# Mutating an antibody Fv against a DUF4279 protein

The target is a DUF4279 domain-containing protein from Jeotgalibacillus.

Target sequence: MVYFKLEAEDFSLEEITARLGISPTLTYKKGDLIHHMEGSSPSFQRSTRWHYGTEEESFDVKVQLDKVLSMLHGKEEVIKTVKTELNAACKIVIVIYMEEGITPGLYLDLPQINFIHSIQAEVDVDLYAHPYADME

Starting Fv, with each chain numbered sequentially: VH: EVQLQQSGPELVKPGASVKISCKTSGYGFGYLNYYWVKQSLGKSLEWIGGNEPRSGKITYKQFFKGKATLTVDKSSSTAYMELRSLTSEDSAVYYCARGSRWMEYAMGFWGQGTSVTVSS VL: DIVMTQSQKFMSTSVGDRVSVTCKSSQNVYKFLAWYQQKPGQSPKALIYSTSIRASGVPDHFTGSGSGTDFTLTISNVQSADLAEYFCQQYLIYPYTFGGGTKLEIK

The two are predicted to dock like this:
């Protein structure tokens, strides 16, 4: 799974959606309750976050990354302007589920790296090696 | 595309048991929550329970404790629900459902349903 | 258990109209509210999650709003394909609970 994340202390999700011209796939607002399991103490979002990503559950990280970057194409100046105005963090997040000795690999080509740099985004990789292997 | 394929219709007698399968496509089977839902003819949806692979937690609505048993088989990417001691009140369509990355705690994907008919 | 109430069991409308389906929870569910669409003879399909976020592939004439205990699914420019039953569901805490459903009939 691959997604773009814009995060700052707080901002208007509606305004950012309108300026980017992209419908987000997930948003969090500062002060919103974090979903918690029964018996856990409640906690609340410390920041506002805006996500756009794929729902595709494939091993092909490159194809998913290309889809996300394609949606952001032409938005480079708006993203950089918003980043500066909000003092925001911009990230491309890559989530990898590793299953029994099978990995998708992680490969970024030069066009992808250049585009990610052009929007001043960092790459953040979430690796899930075997979160449920010991339970079964 | 994620697909949840359930086992076929069941016609059974009172007192019998059935085991409904829910096979998922895609990868990451052990990372997302699986839910089961009952729908009696002309009635609303009723949550039966959930299996949470990350925490190892299996939770049942109180009414379904002792009626339903939820299990998973990771090697076949299949979730199961067994219903025991069936009565005519158990006649319904049963759905499996799964979360997704964007709908982690909601029911983002649904199986086609399994009709269970309990008759004498 | 959190009771979810959809006071309108049936609604009748015409193509091109705007319709609102309401849902009330017996206690604060914050934004952990989903809407499902069930067309005749089909399984439910996710429409809205987190109160207002459309699921993938859902047309933009479906909008969700509300918070806390009062929630609304709005269908603008109703189409014949919107003939379905609509359910709200809270997913804050187990057991998850559904509203009774609202059947939308299209003239």
């Amino acid at each position: 799974m691959v997604y773009f994340k814009l995060e700052a202390e707080d901002f208007s999700l509606e305004e950012i959606t309108a300026r980017l011209g992209i419908s987000p796939t997930l948003t969090y607002k500062k002060g919103d309750l974090i979903h918690h399991m029964e018996g856990s103490s409640p906690s609340f979002q410390r920041s506002t976050r805006w996500h756009y990503g794929t729902e595709e559950e494939s091993f092909d990280v490159k194809v998913q990354l290309d889809k996300v970057l394609s949606m952001l194409h032409g938005k480079e100046e708006v993203i950089k302007t918003v980043k500066t105005e909000l003092n925001a963090a911009c990230k491309i997040v890559i989530v990898i589920y590793m299953e029994e000795g099978i990995t998708p690999g992680l490969y970024l080509d030069l066009p992808q790296i250049n585009f990610i740099h052009s929007i001043q985004a960092e790459v953040d990789v979430d690796l899930y090696a075997h979160p449920y292997a010991d339970m079964e | 595309e994620v697909q949840l394929q359930q086992s076929g219709p069941e016609l059974v007698k009172p007192g019998a048991s059935v085991k409904i399968s829910c096979k998922t496509s895609g990868y990451g089977f052990g990372y997302l929550n699986y839910y089961w839902v009952k729908q009696s003819l002309g009635k609303s949806l009723e949550w039966i329970g959930g299996n949470e692979p990350r925490s190892g937690k299996i939770t049942y609505k109180q009414f379904f404790k002792g009626k339903a048993t939820l299990t998973v088989d990771k090697s076949s990417s299949t979730a199961y629900m067994e219903l025991r001691s069936l009565t005519s009140e158990d006649s319904a369509v049963y759905y499996c459902a799964r979360g997704s990355r964007w709908m982690e705690y909601a029911m983002g994907f649904w199986g086609q349903g399994t009709s269970v008919t309990v008759s004498s | 258990d959190i009771v979810m109430t959809q006071s309108q069991k049936f609604m009748s409308t015409s193509v091109g109209d705007r319709v609102s389906v309401t849902c009330k929870s017996s206690q604060n569910v914050y934004k952990f509210l989903a809407w499902y669409q069930q067309k005749p003879g089909q399984s439910p399909k996710a429409l809205i999650y987190s109160t207002s976020i459309r699921a993938s592939g859902v047309p933009d004439h479906f909008t969700g709003s509300g918070s806390g205990t009062d929630f609304t699914l709005t269908i603008s420019n109703v189409q014949s394909a919107d003939l379905a039953e609509y359910f709200c569901q809270q997913y804050l805490i187990y057991p998850y609970t559904f509203g009774g459903g609202t059947k939308l009939e299209i003239k």

All structures and binding effects described here are computed predictions, not measurements.

## CDR-H3 and the surrounding residues

Is a variant with heavy-chain G to S at position 99 and light-chain Y to F at position 49 predicted to bind less well than the starting design?

No, it is predicted to bind better, and it becomes the parent, the design on which further mutations are made. Heavy-chain position 99 makes no lasting contact either way. Light-chain F49 lacks the hydroxyl that hydrogen-bonded to the backbone of target T25, and only grazes T25 and L26. Meanwhile heavy-chain W102 leaves target Y3, T25 and L26 for E57, and heavy-chain E104 hydrogen-bonds to target Y28. The gain may come from this rearrangement of CDR-H3.

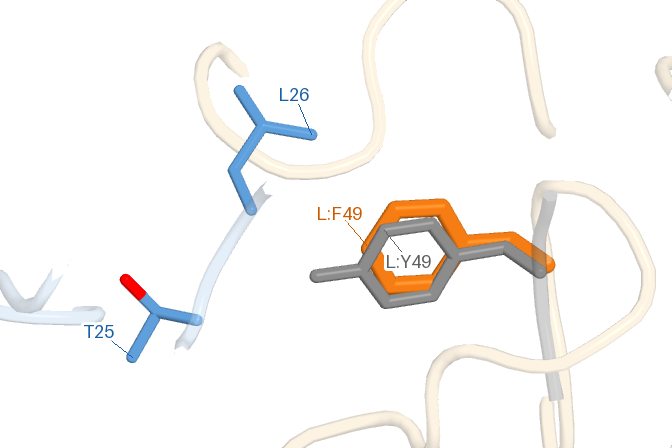
Light-chain Y to F at position 49, with the old side chain gray, the new one orange, and target T25 and L26 blue. These views use one predicted model apiece and draw its polar contacts as dashes; the description keeps to bonds found in a majority of the models.

Are the heavy-chain mutations Y to I at position 27, Y to N at 31, W to H at 102 and E to Y at 104 likely to strengthen binding?

No, they are predicted to weaken it greatly. In the parent, heavy-chain Y27 and Y31 both lie against target Y97 and hydrogen-bond to the target backbone, while heavy-chain W102 covers target E55 to E57 and heavy-chain E104 engages target Y28. The variant cannot be placed reliably, but shrinking those aromatic side chains plausibly removes too much contact surface.

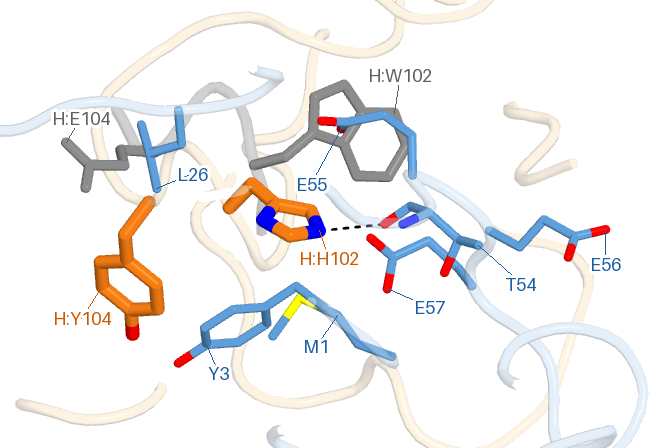
Heavy-chain W to H at position 102 and E to Y at 104, near target M1, Y3, L26 and T54 to E57.

How is predicted binding affected by heavy-chain F to N at position 29 and R to N at 98, with light-chain K to N at 31 and F to Y at 32?

Very negatively, so the parent stands. Neutral asparagines cannot keep the salt bridges from heavy-chain R98 to target E57 and from light-chain K31 to target D32, a likely cost. With no dependable model of the complex, it is unclear whether heavy-chain position 29 keeps its backbone hydrogen bond to target E99, or light-chain position 32 its contact with target L33 and H35.

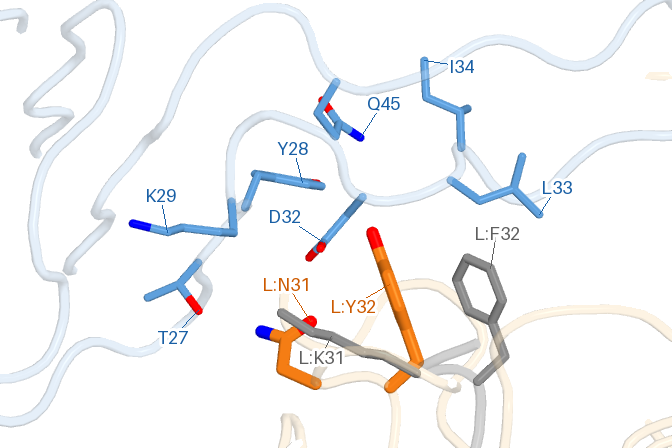
Light-chain K to N at position 31 and F to Y at 32, near target K29, D32, L33 and I34.

Does a variant with heavy-chain F to Y at position 29 and light-chain Y to W at 94 show enhanced predicted affinity over the parent?

No, it is much diminished, although both mutations keep an aromatic ring. Heavy-chain position 29 trades its backbone hydrogen bond to target E99 for contact with E57, and light-chain position 94 lets go of target M37. The salt bridge to target E57 passes from heavy-chain R98 to R101, and heavy-chain Y31 loses target M98 and Y128. The added bulk may unsettle neighboring loops.

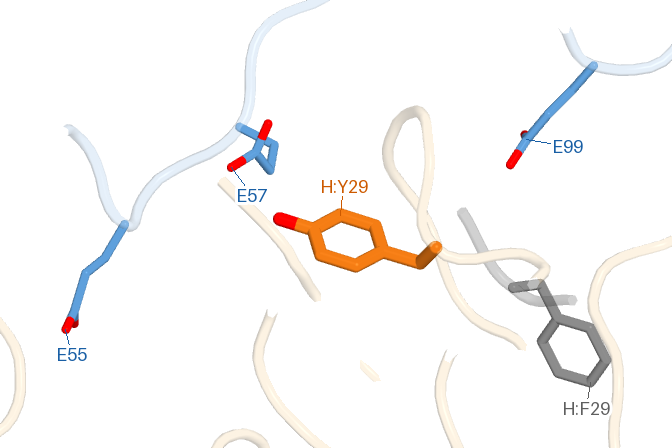
Heavy-chain F to Y at position 29, with target E55, E57 and E99.

## CDR-H1, CDR-H2 and the interface rim

What happens to modelled binding when the binder carries heavy-chain G to M at position 28, G to K at 30 and R to L at 101, plus light-chain I to M at 53?

It probably improves, and all four mutations pass into the new parent. Where glycines offered only backbone to target E99, heavy-chain M28 now rests on target Y97 and heavy-chain K30 reaches target E99 and H130. Heavy-chain L101 keeps arginine's contact with target M1 and Y97 without its hydrogen bonds to Y97 and Y128. Light-chain M53 adds target T25 to L26. Extra packing appears to outweigh lost hydrogen bonds, though no single mutation can be credited.

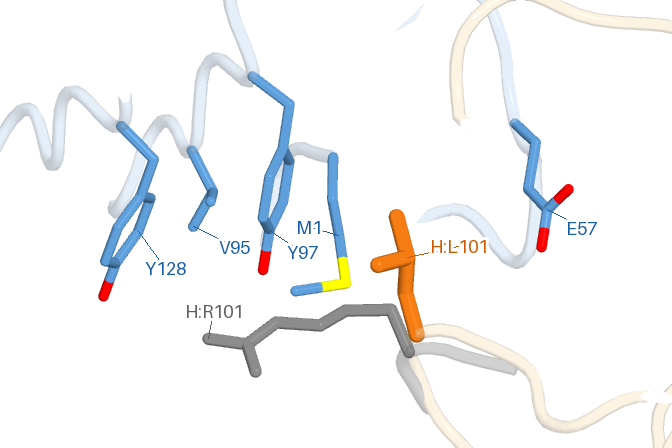
Heavy-chain R to L at position 101, with target M1, V95, Y97 and Y128.

How would computed binding shift if the binder took on heavy-chain P to G at position 53 and light-chain I to S at 93?

It would probably not shift, and the parent is kept. Neither position holds the target steadily before or after, which may explain the tolerance.

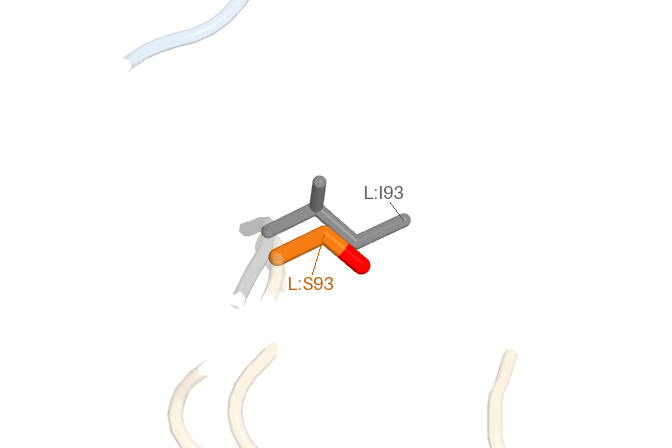
Light-chain I to S at position 93, with no target residue near enough to draw.

## The loops facing target H35, M1 and Y97

Is a variant with heavy-chain S to A at position 100 and Y to I at 105, plus light-chain F to G at 32 and S to G at 56, expected to bind less well than the parent?

Yes, far less well. Heavy-chain Y105 lies against target H35 and M37, and light-chain F32 against target L33 and H35, but neither replacement keeps these contacts. Light-chain position 56 also loses its hydrogen bond to target E55, and heavy-chain position 100 its faint touch on target E57. Stripping the rings from around target H35 is a plausible main cause.

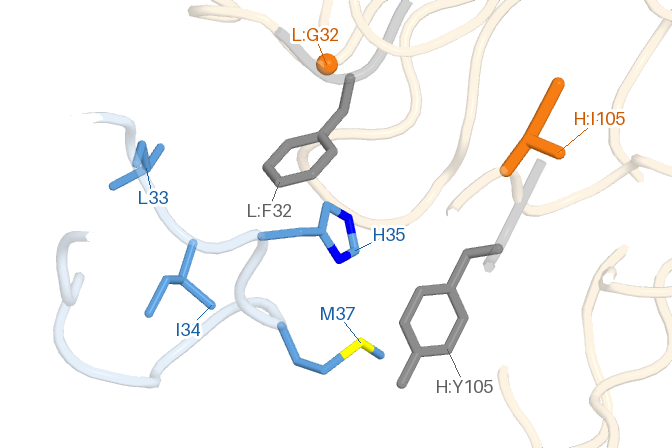
Light-chain F to G at position 32 and heavy-chain Y to I at 105, with target L33, H35 and M37.

Are heavy-chain L to Y at position 101 and F to N at 109 likely to strengthen binding?

Yes, stronger binding is predicted, and this variant becomes the parent. Heavy-chain Y101 keeps target M1 and exchanges target Y97 for Y3 and V95, largely nonpolar strand residues that should suit a broad ring. Heavy-chain W102 gains target M1, and heavy-chain Y27 regains a hydrogen bond to the backbone of target Y97. Heavy-chain position 109 gives up only a glancing contact with target E57. The tyrosine seems the likelier contributor, but the trial does not isolate it.

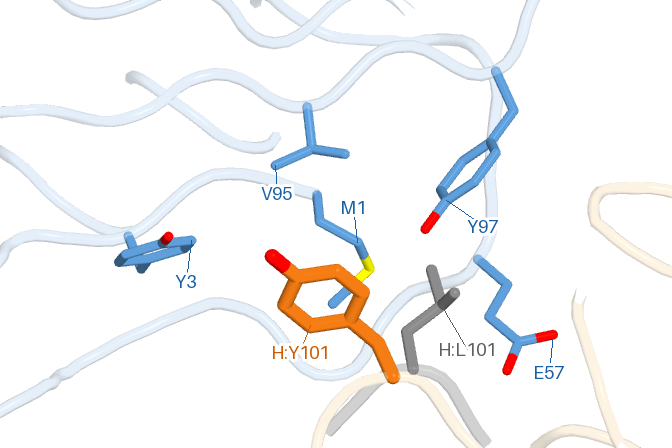
Heavy-chain L to Y at position 101, with target M1, Y3, V95 and Y97.

How is predicted binding affected by heavy-chain Y to H at position 31 and R to G at 98?

Negatively, by a wide margin. The smaller heavy-chain H31 still meets target Y97 but no longer Y128, and glycine abolishes the salt bridge to target E57. Heavy-chain Y27 and K30 also lose target Y97 and H130 respectively, suggesting that CDR-H1 loosens as a whole.

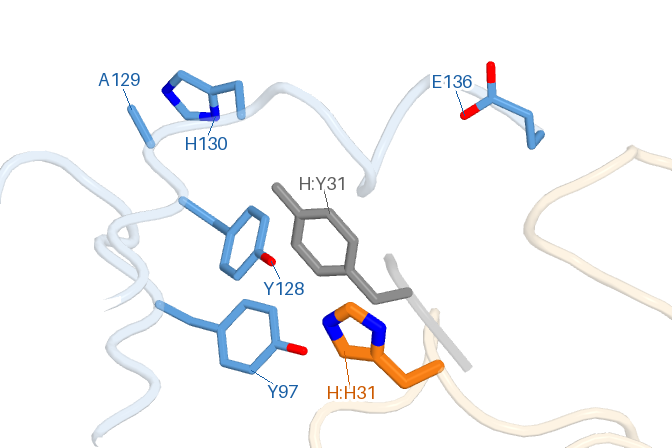
Heavy-chain Y to H at position 31, with target Y97, Y128 and H130.

## CDR-H3 and the light-chain loops

Does a variant with heavy-chain E to Q at position 104 and light-chain I to S at 93 show enhanced computed affinity over the parent?

No, it is comparable, and neither mutation is kept. Heavy-chain E104 has no stable contact in this parent, whereas Q104 hydrogen-bonds to target Y28. Light-chain position 93 stays disengaged. The new bond may only repay the cost of taking polar groups out of water.

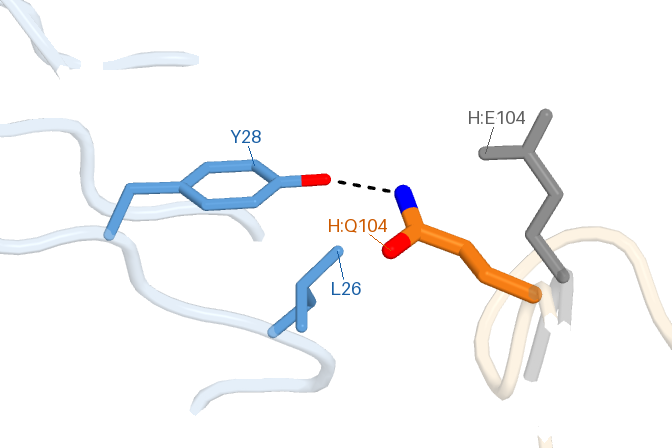
Heavy-chain E to Q at position 104, with target L26 and Y28.

What happens to modelled binding when the binder carries heavy-chain Y to G at position 105, with light-chain Y to D at 30, K to L at 31 and L to I at 92?

It probably deteriorates sharply. No trustworthy pose emerges, so the parent's contacts are the only guide. The mutations remove the heavy-chain ring on target H35 and M37, the light-chain ring on target L33, and the charge that pairs with target D32. Light-chain L92 only brushes target L33 and H35, so it may matter less.

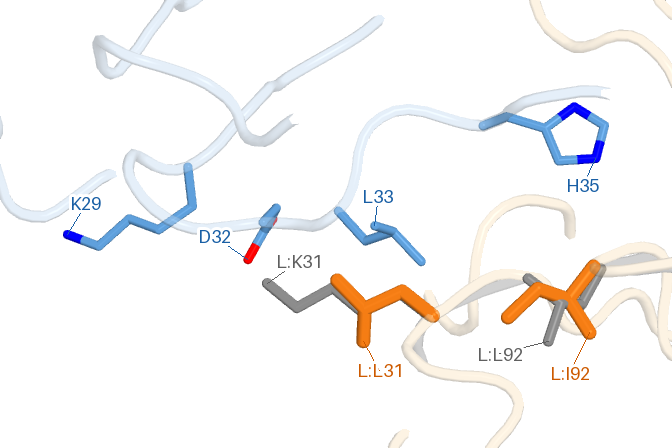
Light-chain K to L at position 31 and L to I at 92, with target D32, L33 and H35.

How would predicted binding shift if the binder took on heavy-chain E to L at position 52, S to E at 100 and W to T at 102, plus light-chain K to H at 31?

It would likely weaken greatly. The parent's heavy-chain W102 spans target M1, Y3, T25, L26, H51 and G53 and hydrogen-bonds to the backbone of T54. Threonine keeps none of this, and light-chain H31 loses the salt bridge to target D32. Perhaps as a result, the binder moves: heavy-chain position 52 goes from skimming target M37 to meeting E57, and heavy-chain Y27 leaves target E57 to F59. Heavy-chain position 100 remains without a partner.

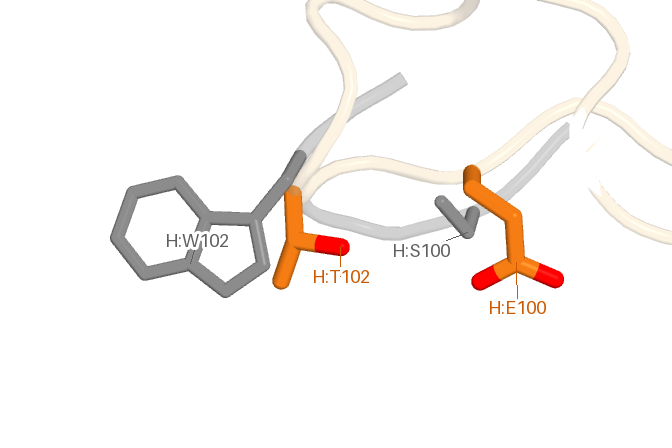
Heavy-chain W to T at position 102 and S to E at 100, with the parent laid onto the variant's pose and no target residue near enough to draw.

Is a variant with heavy-chain Y to E at position 101 and light-chain Y to Q at 91 predicted to bind less well than the parent?

Yes, much less well. Heavy-chain E101 touches target M1 and Y97 and hydrogen-bonds to the M1 backbone, but loses target Y3 and V95. A carboxylate probably suits this nonpolar patch poorly. Light-chain Y91 packs against target H35 and binds it through a backbone hydrogen bond, whereas Q91 hardly reaches it. Heavy-chain Y105 also loses target H35 and M37, so either site could be responsible.

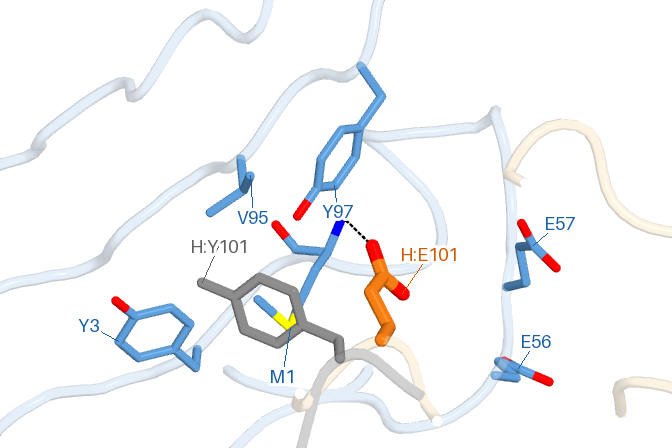
Heavy-chain Y to E at position 101, with target M1, Y3, V95 and Y97.

Are light-chain Y to V at position 30 and L to I at 92 likely to strengthen binding?

No, they are predicted to weaken it. Light-chain V30 still meets target L33, and light-chain I92 stays marginal, now near target H35 and M37. These direct contacts explain little. The cost may be indirect, since light-chain K31 and F32 stop packing against target D32 and L33 respectively, and heavy-chain K30 loses target H130.

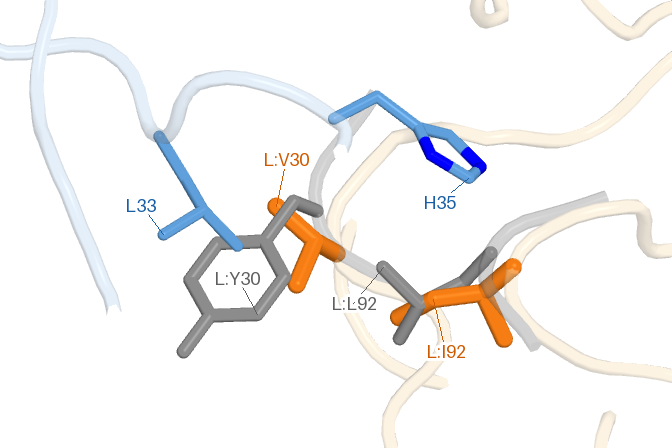
Light-chain Y to V at position 30 and L to I at 92, with target L33 and H35.

## The whole interface

The best design carries heavy-chain M28, K30, S99, Y101 and N109 with light-chain F49 and M53. It is predicted to bind far better than the starting design, and its interface is modelled with confidence.

Final sequence: VH: EVQLQQSGPELVKPGASVKISCKTSGYMFKYLNYYWVKQSLGKSLEWIGGNEPRSGKITYKQFFKGKATLTVDKSSSTAYMELRSLTSEDSAVYYCARSSYWMEYAMGNWGQGTSVTVSS VL: DIVMTQSQKFMSTSVGDRVSVTCKSSQNVYKFLAWYQQKPGQSPKALIFSTSMRASGVPDHFTGSGSGTDFTLTISNVQSADLAEYFCQQYLIYPYTFGGGTKLEIK

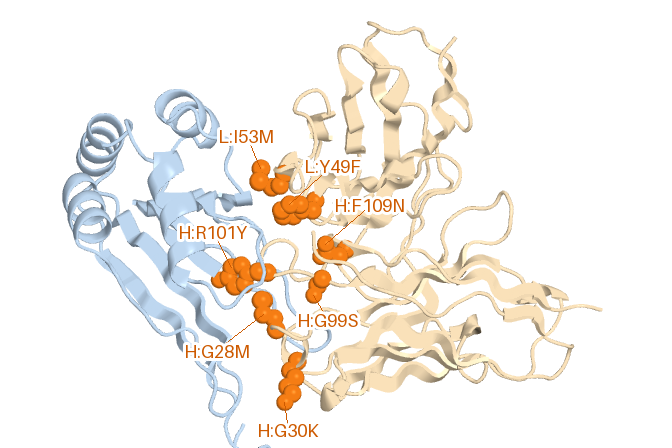
The final complex, with the target pale blue, the binder pale orange, and side chains that differ from the start as orange spheres.

The predictions favor broad aromatic coverage of this target. Heavy-chain Y101 and W102 cover the strands around target M1 and Y3, while heavy-chain Y27 and Y31, joined by M28, gather around target Y97. Heavy-chain Y105 and light-chain Y30, F32, Y91 and Y94 line the target stretch from L33 to M37. Positive charges are favored at heavy-chain R98 and light-chain K31, opposite target E57 and D32.

Because every trial combines mutations, these preferences are inferences. Heavy-chain position 53 and light-chain position 93 appear tolerant. The predictions argue against shrinking the contact rings, removing the salt bridges, placing an acid at heavy-chain position 101, or assuming that a larger ring always fits better.